Interviewer: What surface does this minibinder cover?

Designer: A largely helical, hydrophobic face, edged with polar residues, on a BlaI/MecI/CopY family transcriptional regulator from Eubacteriales. All structures and binding effects here are computed predictions, not laboratory measurements.

Interviewer: The target sequence is: MVIDLQLCSKGEFKRAPDKSEQQIMEIFWQADHPMAQTEVIHTCEDRKWKERSIFSMLNSLMAKGVLREVGFVRSGKTYARTFEPAISHAEYLALVVAEQLPAKQFPELLASLLQRVEITPAIQKALRAAVRENGPQAREAAAAEAAETESEQ

The starting binder is: QPDDEDELELIIQNQIVLIIIFIMKIPNQMVEKLIEELKEDDDDDDDELEEKVEEFQQIYDQMYEIVMEFLDRAQ

What happens in the first trial, p.Tyr60Asn/p.Ile66Val?

Designer: On the binder's second helix, Tyr60 hydrogen-bonds to the target backbone at Asn134 and Gly135, while Ile66 touches target Pro107 and Ala111. The pair is predicted to strengthen binding and becomes the parent, the design carried forward. Asn60 keeps the Asn134 bond and adds one to target Arg139, and Val66 adds target Leu110. Either gain could help.

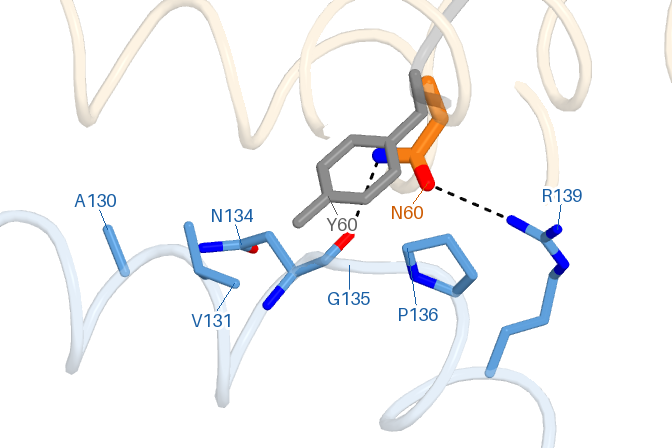
Binder p.Tyr60Asn near target Asn134 and Arg139, with the old side chain gray, the new orange and target residues blue. Dashes in these pictures mark polar contacts in a single prediction; some don't hold up in repeat predictions, and the text doesn't count them.

Interviewer: And p.Ile26Asp/p.Met63Arg/p.Leu71Gln?

Designer: Binder Ile26 and Met63 share target Phe106, and Leu71 touches target Leu127. Predicted affinity decreases sharply. No reliable pose emerges, plausibly because polar groups replace hydrophobic contacts on both helices.

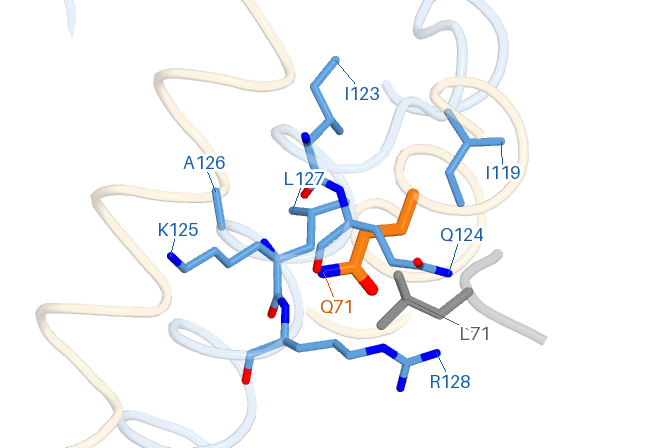
Binder p.Leu71Gln, overlaid on the parent's pose, near target Gln124, Leu127 and Arg128.

Interviewer: What about p.Phe22Arg/p.Asp61Glu/p.Met63Ser?

Designer: Phe22 rests on target Ala90 and Glu91, Asp61 pairs with target Arg139, and Met63 covers target Phe106, Pro107 and Leu110. This is predicted to weaken binding. Arg22 shifts toward target Ala94, Glu61 loses the salt bridge, and Ser63 hardly reaches its patch, probably leaving it underfilled.

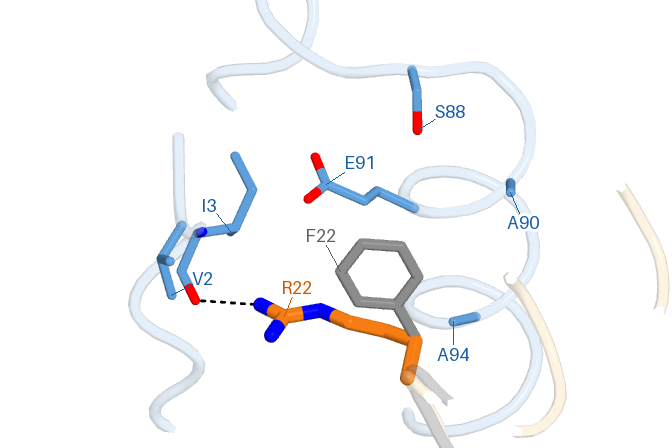
Binder p.Phe22Arg near target Ala90, Glu91 and Ala94.

Interviewer: How does p.Ile16Val/p.Tyr64Ser/p.Leu71Phe fare?

Designer: Ile16 meets target Leu113 and Val117, Tyr64 target Val131 and Pro136, and Leu71 target Gln124, Leu127 and Arg128. Predicted affinity is about unchanged, so the parent stays. Val16 keeps its partners, Ser64 nearly loses contact, and Phe71 adds target Ile119, perhaps compensating.

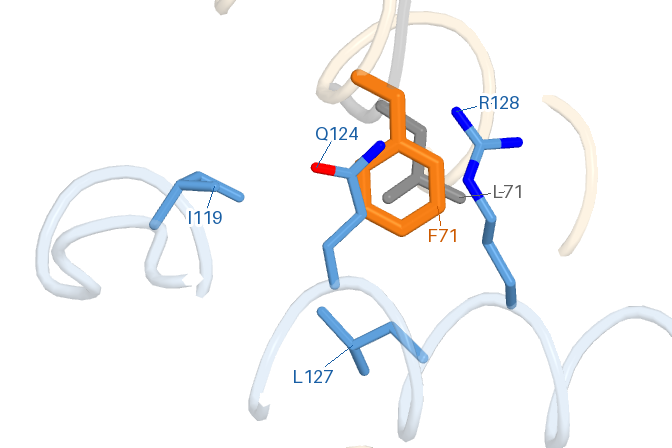
Binder p.Leu71Phe near target Ile119 and Leu127.

Interviewer: And p.Ile19Lys/p.Ile20Phe/p.Leu34Met, in the first helix?

Designer: Ile19 touches target Ala90 and Leu93, and Ile20 sits among target Leu110, Leu113 and Leu114. Binder Leu34 has no stable partner. Predicted affinity decreases greatly. Lys19 only grazes the target, Phe20 trades Leu113 for target Leu127, and Met34 stays unengaged. Charge or bulk may disturb this hydrophobic fit.

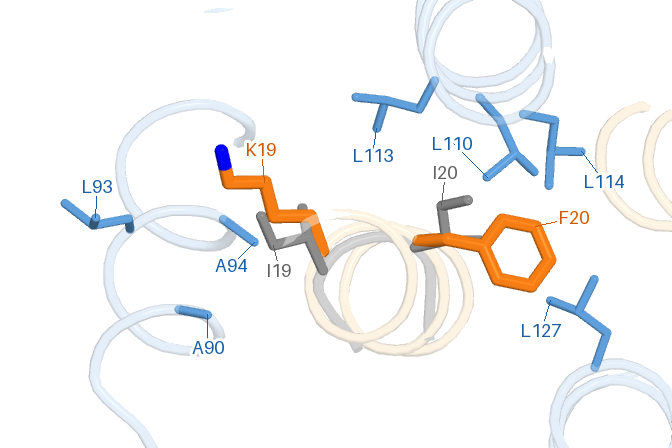
Binder p.Ile19Lys/p.Ile20Phe near target Ala90, Leu93 and Leu113.

Interviewer: What comes of p.Ile20Trp/p.Asn60Trp/p.Leu71Glu?

Designer: Ile20 occupies that leucine cluster, Asn60 bonds to target Asn134 and Arg139, and Leu71 touches target Leu127. These mutations are predicted to weaken binding severely. Trp60 loses both bonds, and Glu71 pairs with target Arg128 but leaves Leu127. Like phenylalanine, Trp20 loses target Leu113, suggesting that aromatics fit poorly here.

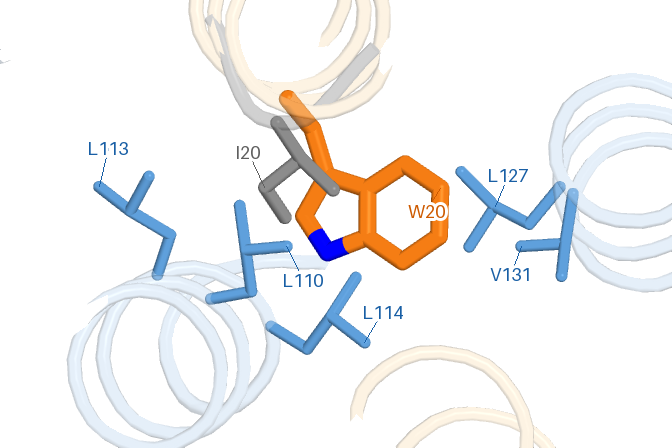
Binder p.Ile20Trp near target Leu110, Leu113 and Leu114.

Interviewer: And p.Phe22Val/p.Leu71Tyr?

Designer: Phe22 lies against target Ala90 and Glu91, and Leu71 against target Gln124, Leu127 and Arg128. Predicted affinity decreases. Tyr71 adds hydrogen bonds to the target backbone, but Val22, like arginine earlier, exchanges Ala90 for target Ala94. Phenylalanine may fit better, though its effect is not isolated.

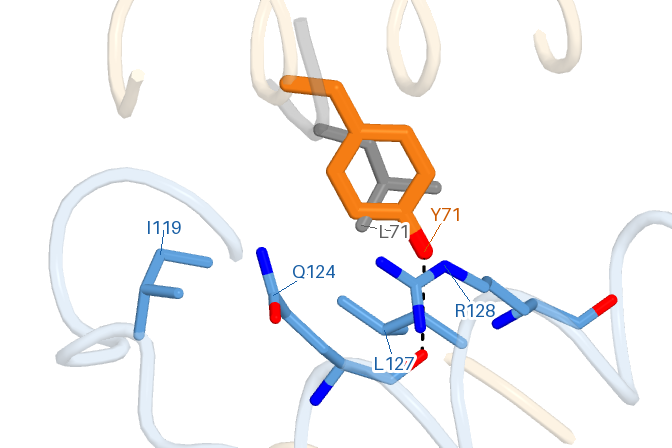
Binder p.Leu71Tyr near target Gln124 and Arg128.

Interviewer: What does p.Gln15Tyr/p.Tyr64Leu/p.Phe70Met do?

Designer: Gln15 skims target His89, Tyr64 touches target Val131 and Pro136, and Phe70 spans target Leu114, Val117, Ile119 and Leu127. Predicted binding holds roughly steady, and the parent remains. Tyr15 hydrogen-bonds to His89, Leu64 retains Val131, and Met70 keeps only Leu114 and Ile119. Gains and losses may cancel.

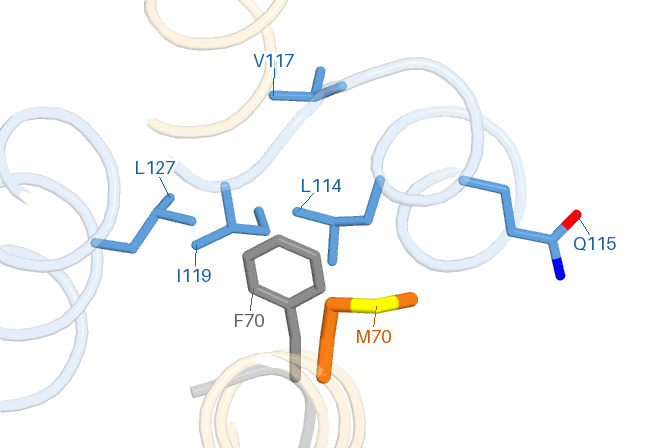
Binder p.Phe70Met near target Leu114, Val117 and Ile119.

Interviewer: And p.Met30Arg/p.Leu71Ile/p.Ala74Ser?

Designer: Met30 touches target Ile3 and Leu7, Leu71 the patch around target Leu127, and Ala74 target Ile119. Predicted affinity increases, making this the parent. Arg30 hydrogen-bonds to the backbone of target Ala98, while Ile71 and Ser74 keep their predecessors' partners. Binder Val67 also gains Leu127, so the new bond or better packing could be responsible.

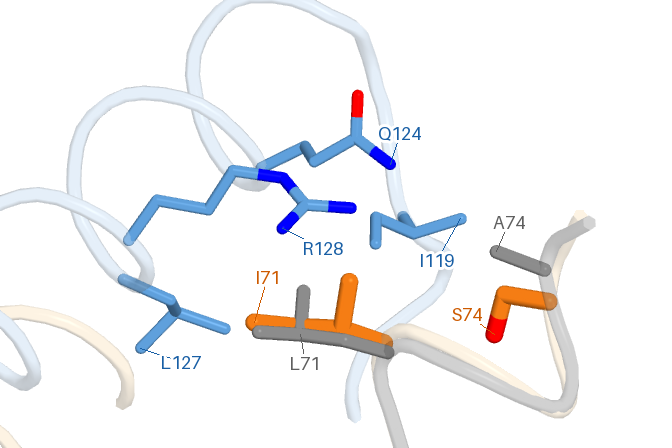
Binder p.Leu71Ile/p.Ala74Ser near target Ile119 and Leu127.

Interviewer: How about p.Lys33Arg/p.Gln57Lys?

Designer: Lys33 forms a salt bridge with target Glu12, and Gln57 leans on target Arg139. Predicted affinity hardly moves, so neither is kept. Arg33 preserves the charge pair, and Lys57 still touches Arg139, adding a backbone hydrogen bond. Keeping the same partners probably explains the tie.

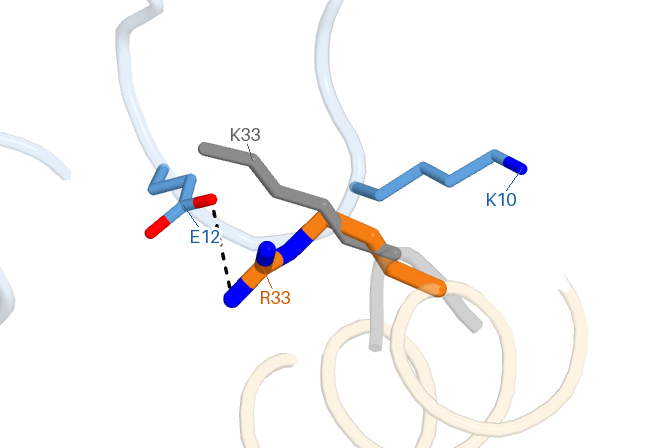
Binder p.Lys33Arg near target Lys10 and Glu12.

Interviewer: And p.Ile19Phe/p.Gln29Trp/p.Lys33His?

Designer: Ile19 meets target Ala90 and Leu93, Gln29 bonds to the backbone of target Gly11, and Lys33 pairs with target Glu12. The combination is predicted to weaken binding. Phe19 reaches target Val97 and Leu113, but Trp29 disengages and His33 loses the salt bridge. The polar losses may outweigh the added packing.

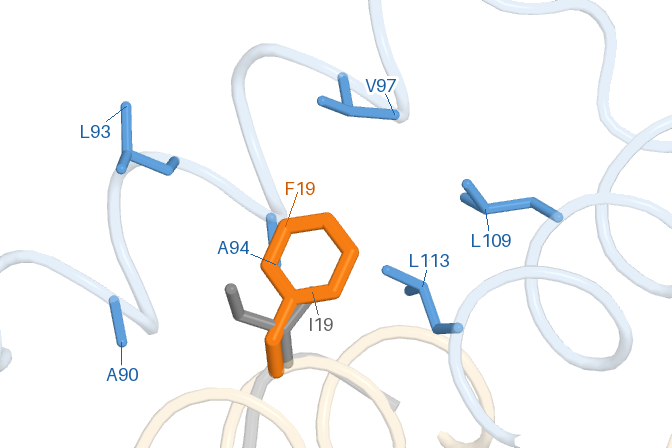
Binder p.Ile19Phe near target Leu93, Val97 and Leu113.

Interviewer: What follows from p.Val17Trp/p.Ser74Tyr?

Designer: Val17 touches target Val117 and Ile123, and Ser74 target Ile119. Here predicted affinity decreases. Trp17 adds target Leu114 and Leu127, and Tyr74 keeps Ile119, yet binder Ile21 loses target Ala126 and Ala130. The larger rings may displace neighboring contacts.

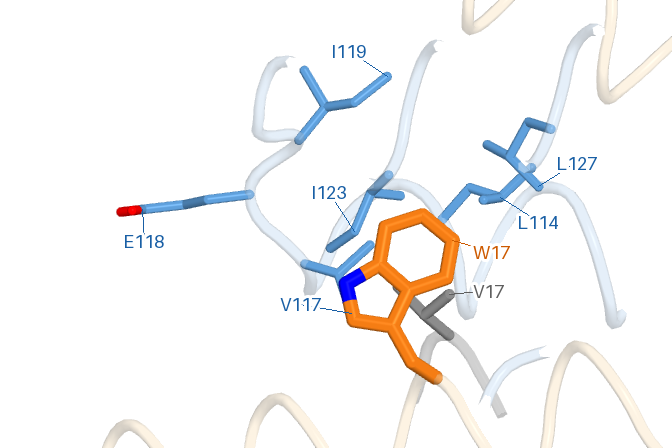
Binder p.Val17Trp near target Val117, Ile123 and Leu127.

Interviewer: And p.Asn28Tyr/p.Glu36Lys?

Designer: Asn28 hydrogen-bonds to the backbone of target Asn134, and Glu36 pairs with target Lys10. Together the mutations are predicted to weaken binding. Tyr28 lies against Asn134 without that bond, and Lys36, now sharing Lys10's charge, has no stable partner. Either loss could matter.

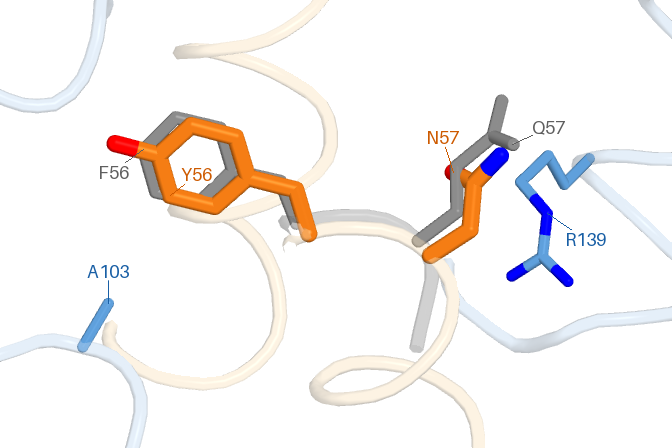
Binder p.Phe56Tyr/p.Gln57Asn near target Ala103 and Arg139.

Interviewer: Before that pair, there is also the trial p.Phe56Tyr/p.Gln57Asn, on the same parent. How does it compare?

Designer: Phe56 touches target Ala103, and Gln57 target Arg139. Predicted binding stays level, and the parent stands. Both replacements keep their partners, as might be expected of conservative changes, and Asn57 adds a hydrogen bond without evident benefit.

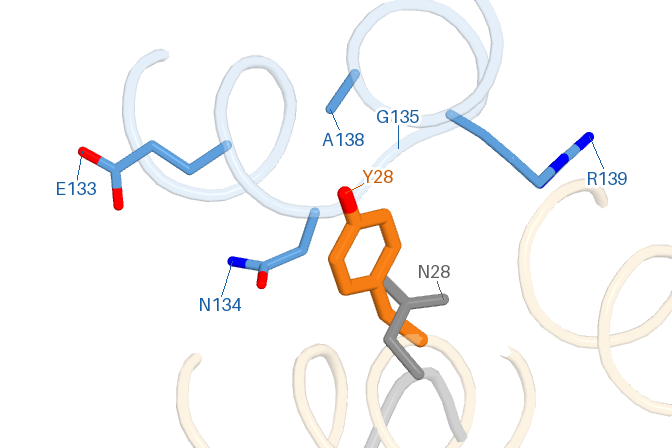
Binder p.Asn28Tyr near target Asn134, Ala138 and Arg139.

Interviewer: What about p.Glu36Trp/p.Gln57Asn?

Designer: Glu36 pairs with target Lys10, and Gln57 touches target Arg139. With predicted affinity essentially unchanged, the parent stays. Asn57 keeps its partner while Trp36 loses the salt bridge. That bridge looks dispensable, so p.Asn28Tyr/p.Glu36Lys may suffer instead from the lost backbone bond or the reversed charge.

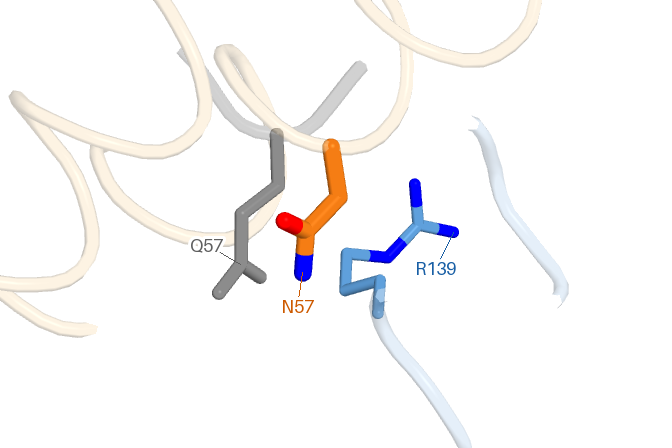
Binder p.Gln57Asn beside target Arg139.

Interviewer: And p.Met24Gln/p.Arg30Ile/p.Ile59Gly?

Designer: Met24 covers target Ala130 and Val131, Arg30 bonds to target Ala98, and Ile59 meets target Ala103, Lys104 and Pro107. Predicted affinity decreases steeply. The binder cannot be placed reliably, so no new contacts explain this. Lost packing, a lost hydrogen bond and glycine's tendency to loosen helices are all candidates.

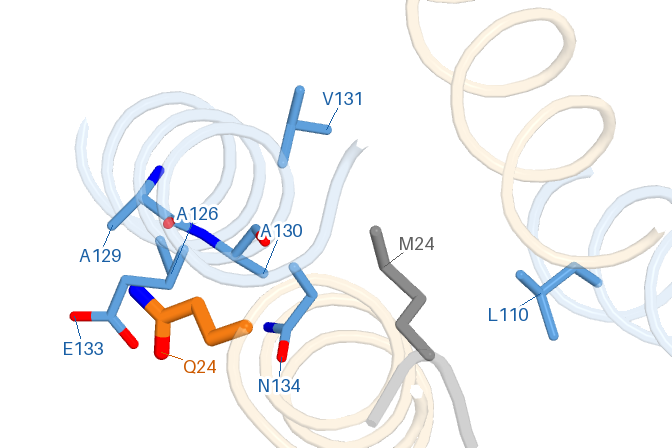
Binder p.Met24Gln, overlaid on the parent's pose, near target Ala130 and Val131.

Interviewer: How does p.Ile23Leu/p.Phe70Asp/p.Ile71Ala turn out?

Designer: Ile23 touches target Ala94, Phe106 and Leu110, while binder Phe70 and Ile71 share target Leu127. This trial is predicted to weaken binding drastically and gives no dependable pose. Aspartate in the hydrophobic site of Phe70 is a likely cause, though the other mutations may contribute.

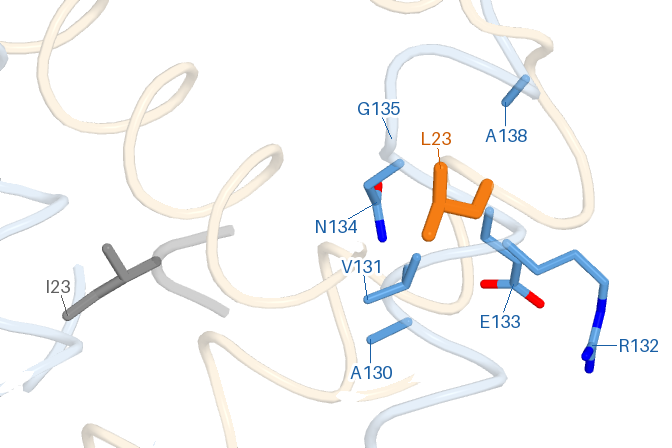
Binder p.Ile23Leu, overlaid on the parent's pose, with target Ala130, Val131 and Asn134.

Interviewer: And p.Phe22Tyr/p.Ile23Lys/p.Val66Ile?

Designer: Phe22 meets target Ala90 and Glu91, and binder Ile23 and Val66 both touch target Leu110. Predicted affinity decreases by a wide margin. Tyr22 shifts toward target Leu95, and Ile66 loses Leu110. Lys23 bonds to the backbone of target Val97 but sits among hydrophobic side chains, where burying a charge probably costs more than the bond repays.

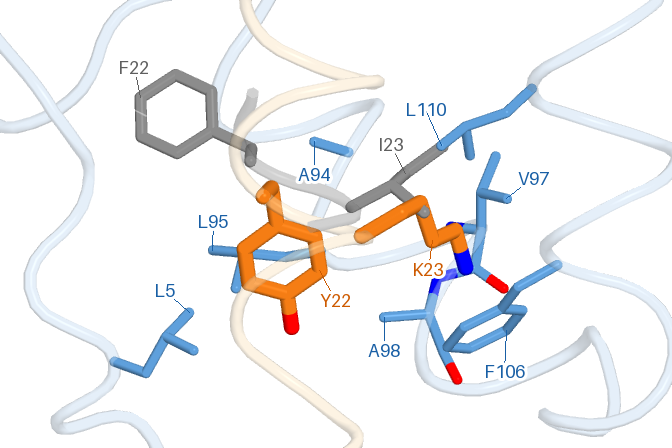
Binder p.Phe22Tyr/p.Ile23Lys near target Ala94, Val97 and Phe106.

Interviewer: Which design comes out best overall?

Designer: The one carrying p.Met30Arg/p.Tyr60Asn/p.Ile66Val/p.Leu71Ile/p.Ala74Ser, with higher predicted affinity than the start and a confidently modelled interface. Its sequence is: QPDDEDELELIIQNQIVLIIIFIMKIPNQRVEKLIEELKEDDDDDDDELEEKVEEFQQINDQMYEVVMEFIDRSQ

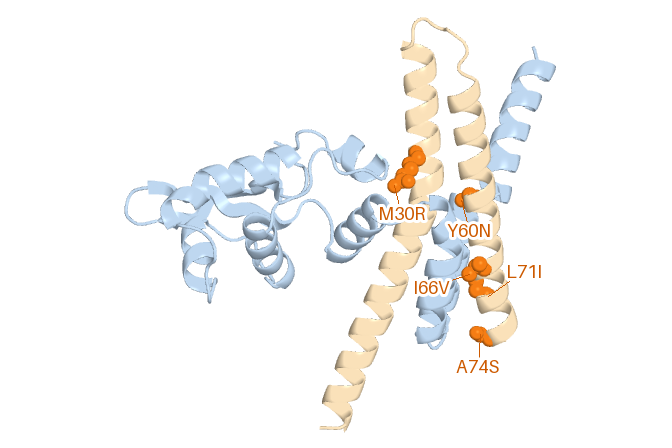
The final complex, with the target pale blue, the binder pale orange and side chains that differ from the start as orange spheres.

Interviewer: What does this target want from a binder?

Designer: The predictions favor a hydrophobic core shared by both binder helices. Aliphatic side chains at Val17, Ile19, Ile20, Ile23 and Ile26, together with Phe22, Met63, Val66, Phe70 and Ile71, cover the surface around target Ala90, Phe106, Leu110, Leu114 and Leu127. At the rim, they favor polar side chains that reach the target backbone, as binder Asn28, Gln29, Arg30 and Asn60 do, and a positive residue at 33 facing target Glu12. Binder positions 57 and 64 appear more tolerant.

Because the mutations come in groups, each preference is an inference. The predictions argue against putting charges into the core, shrinking binder Ile59 or Met63, and crowding positions 17 or 20 with aromatic rings, even when those rings make new contacts.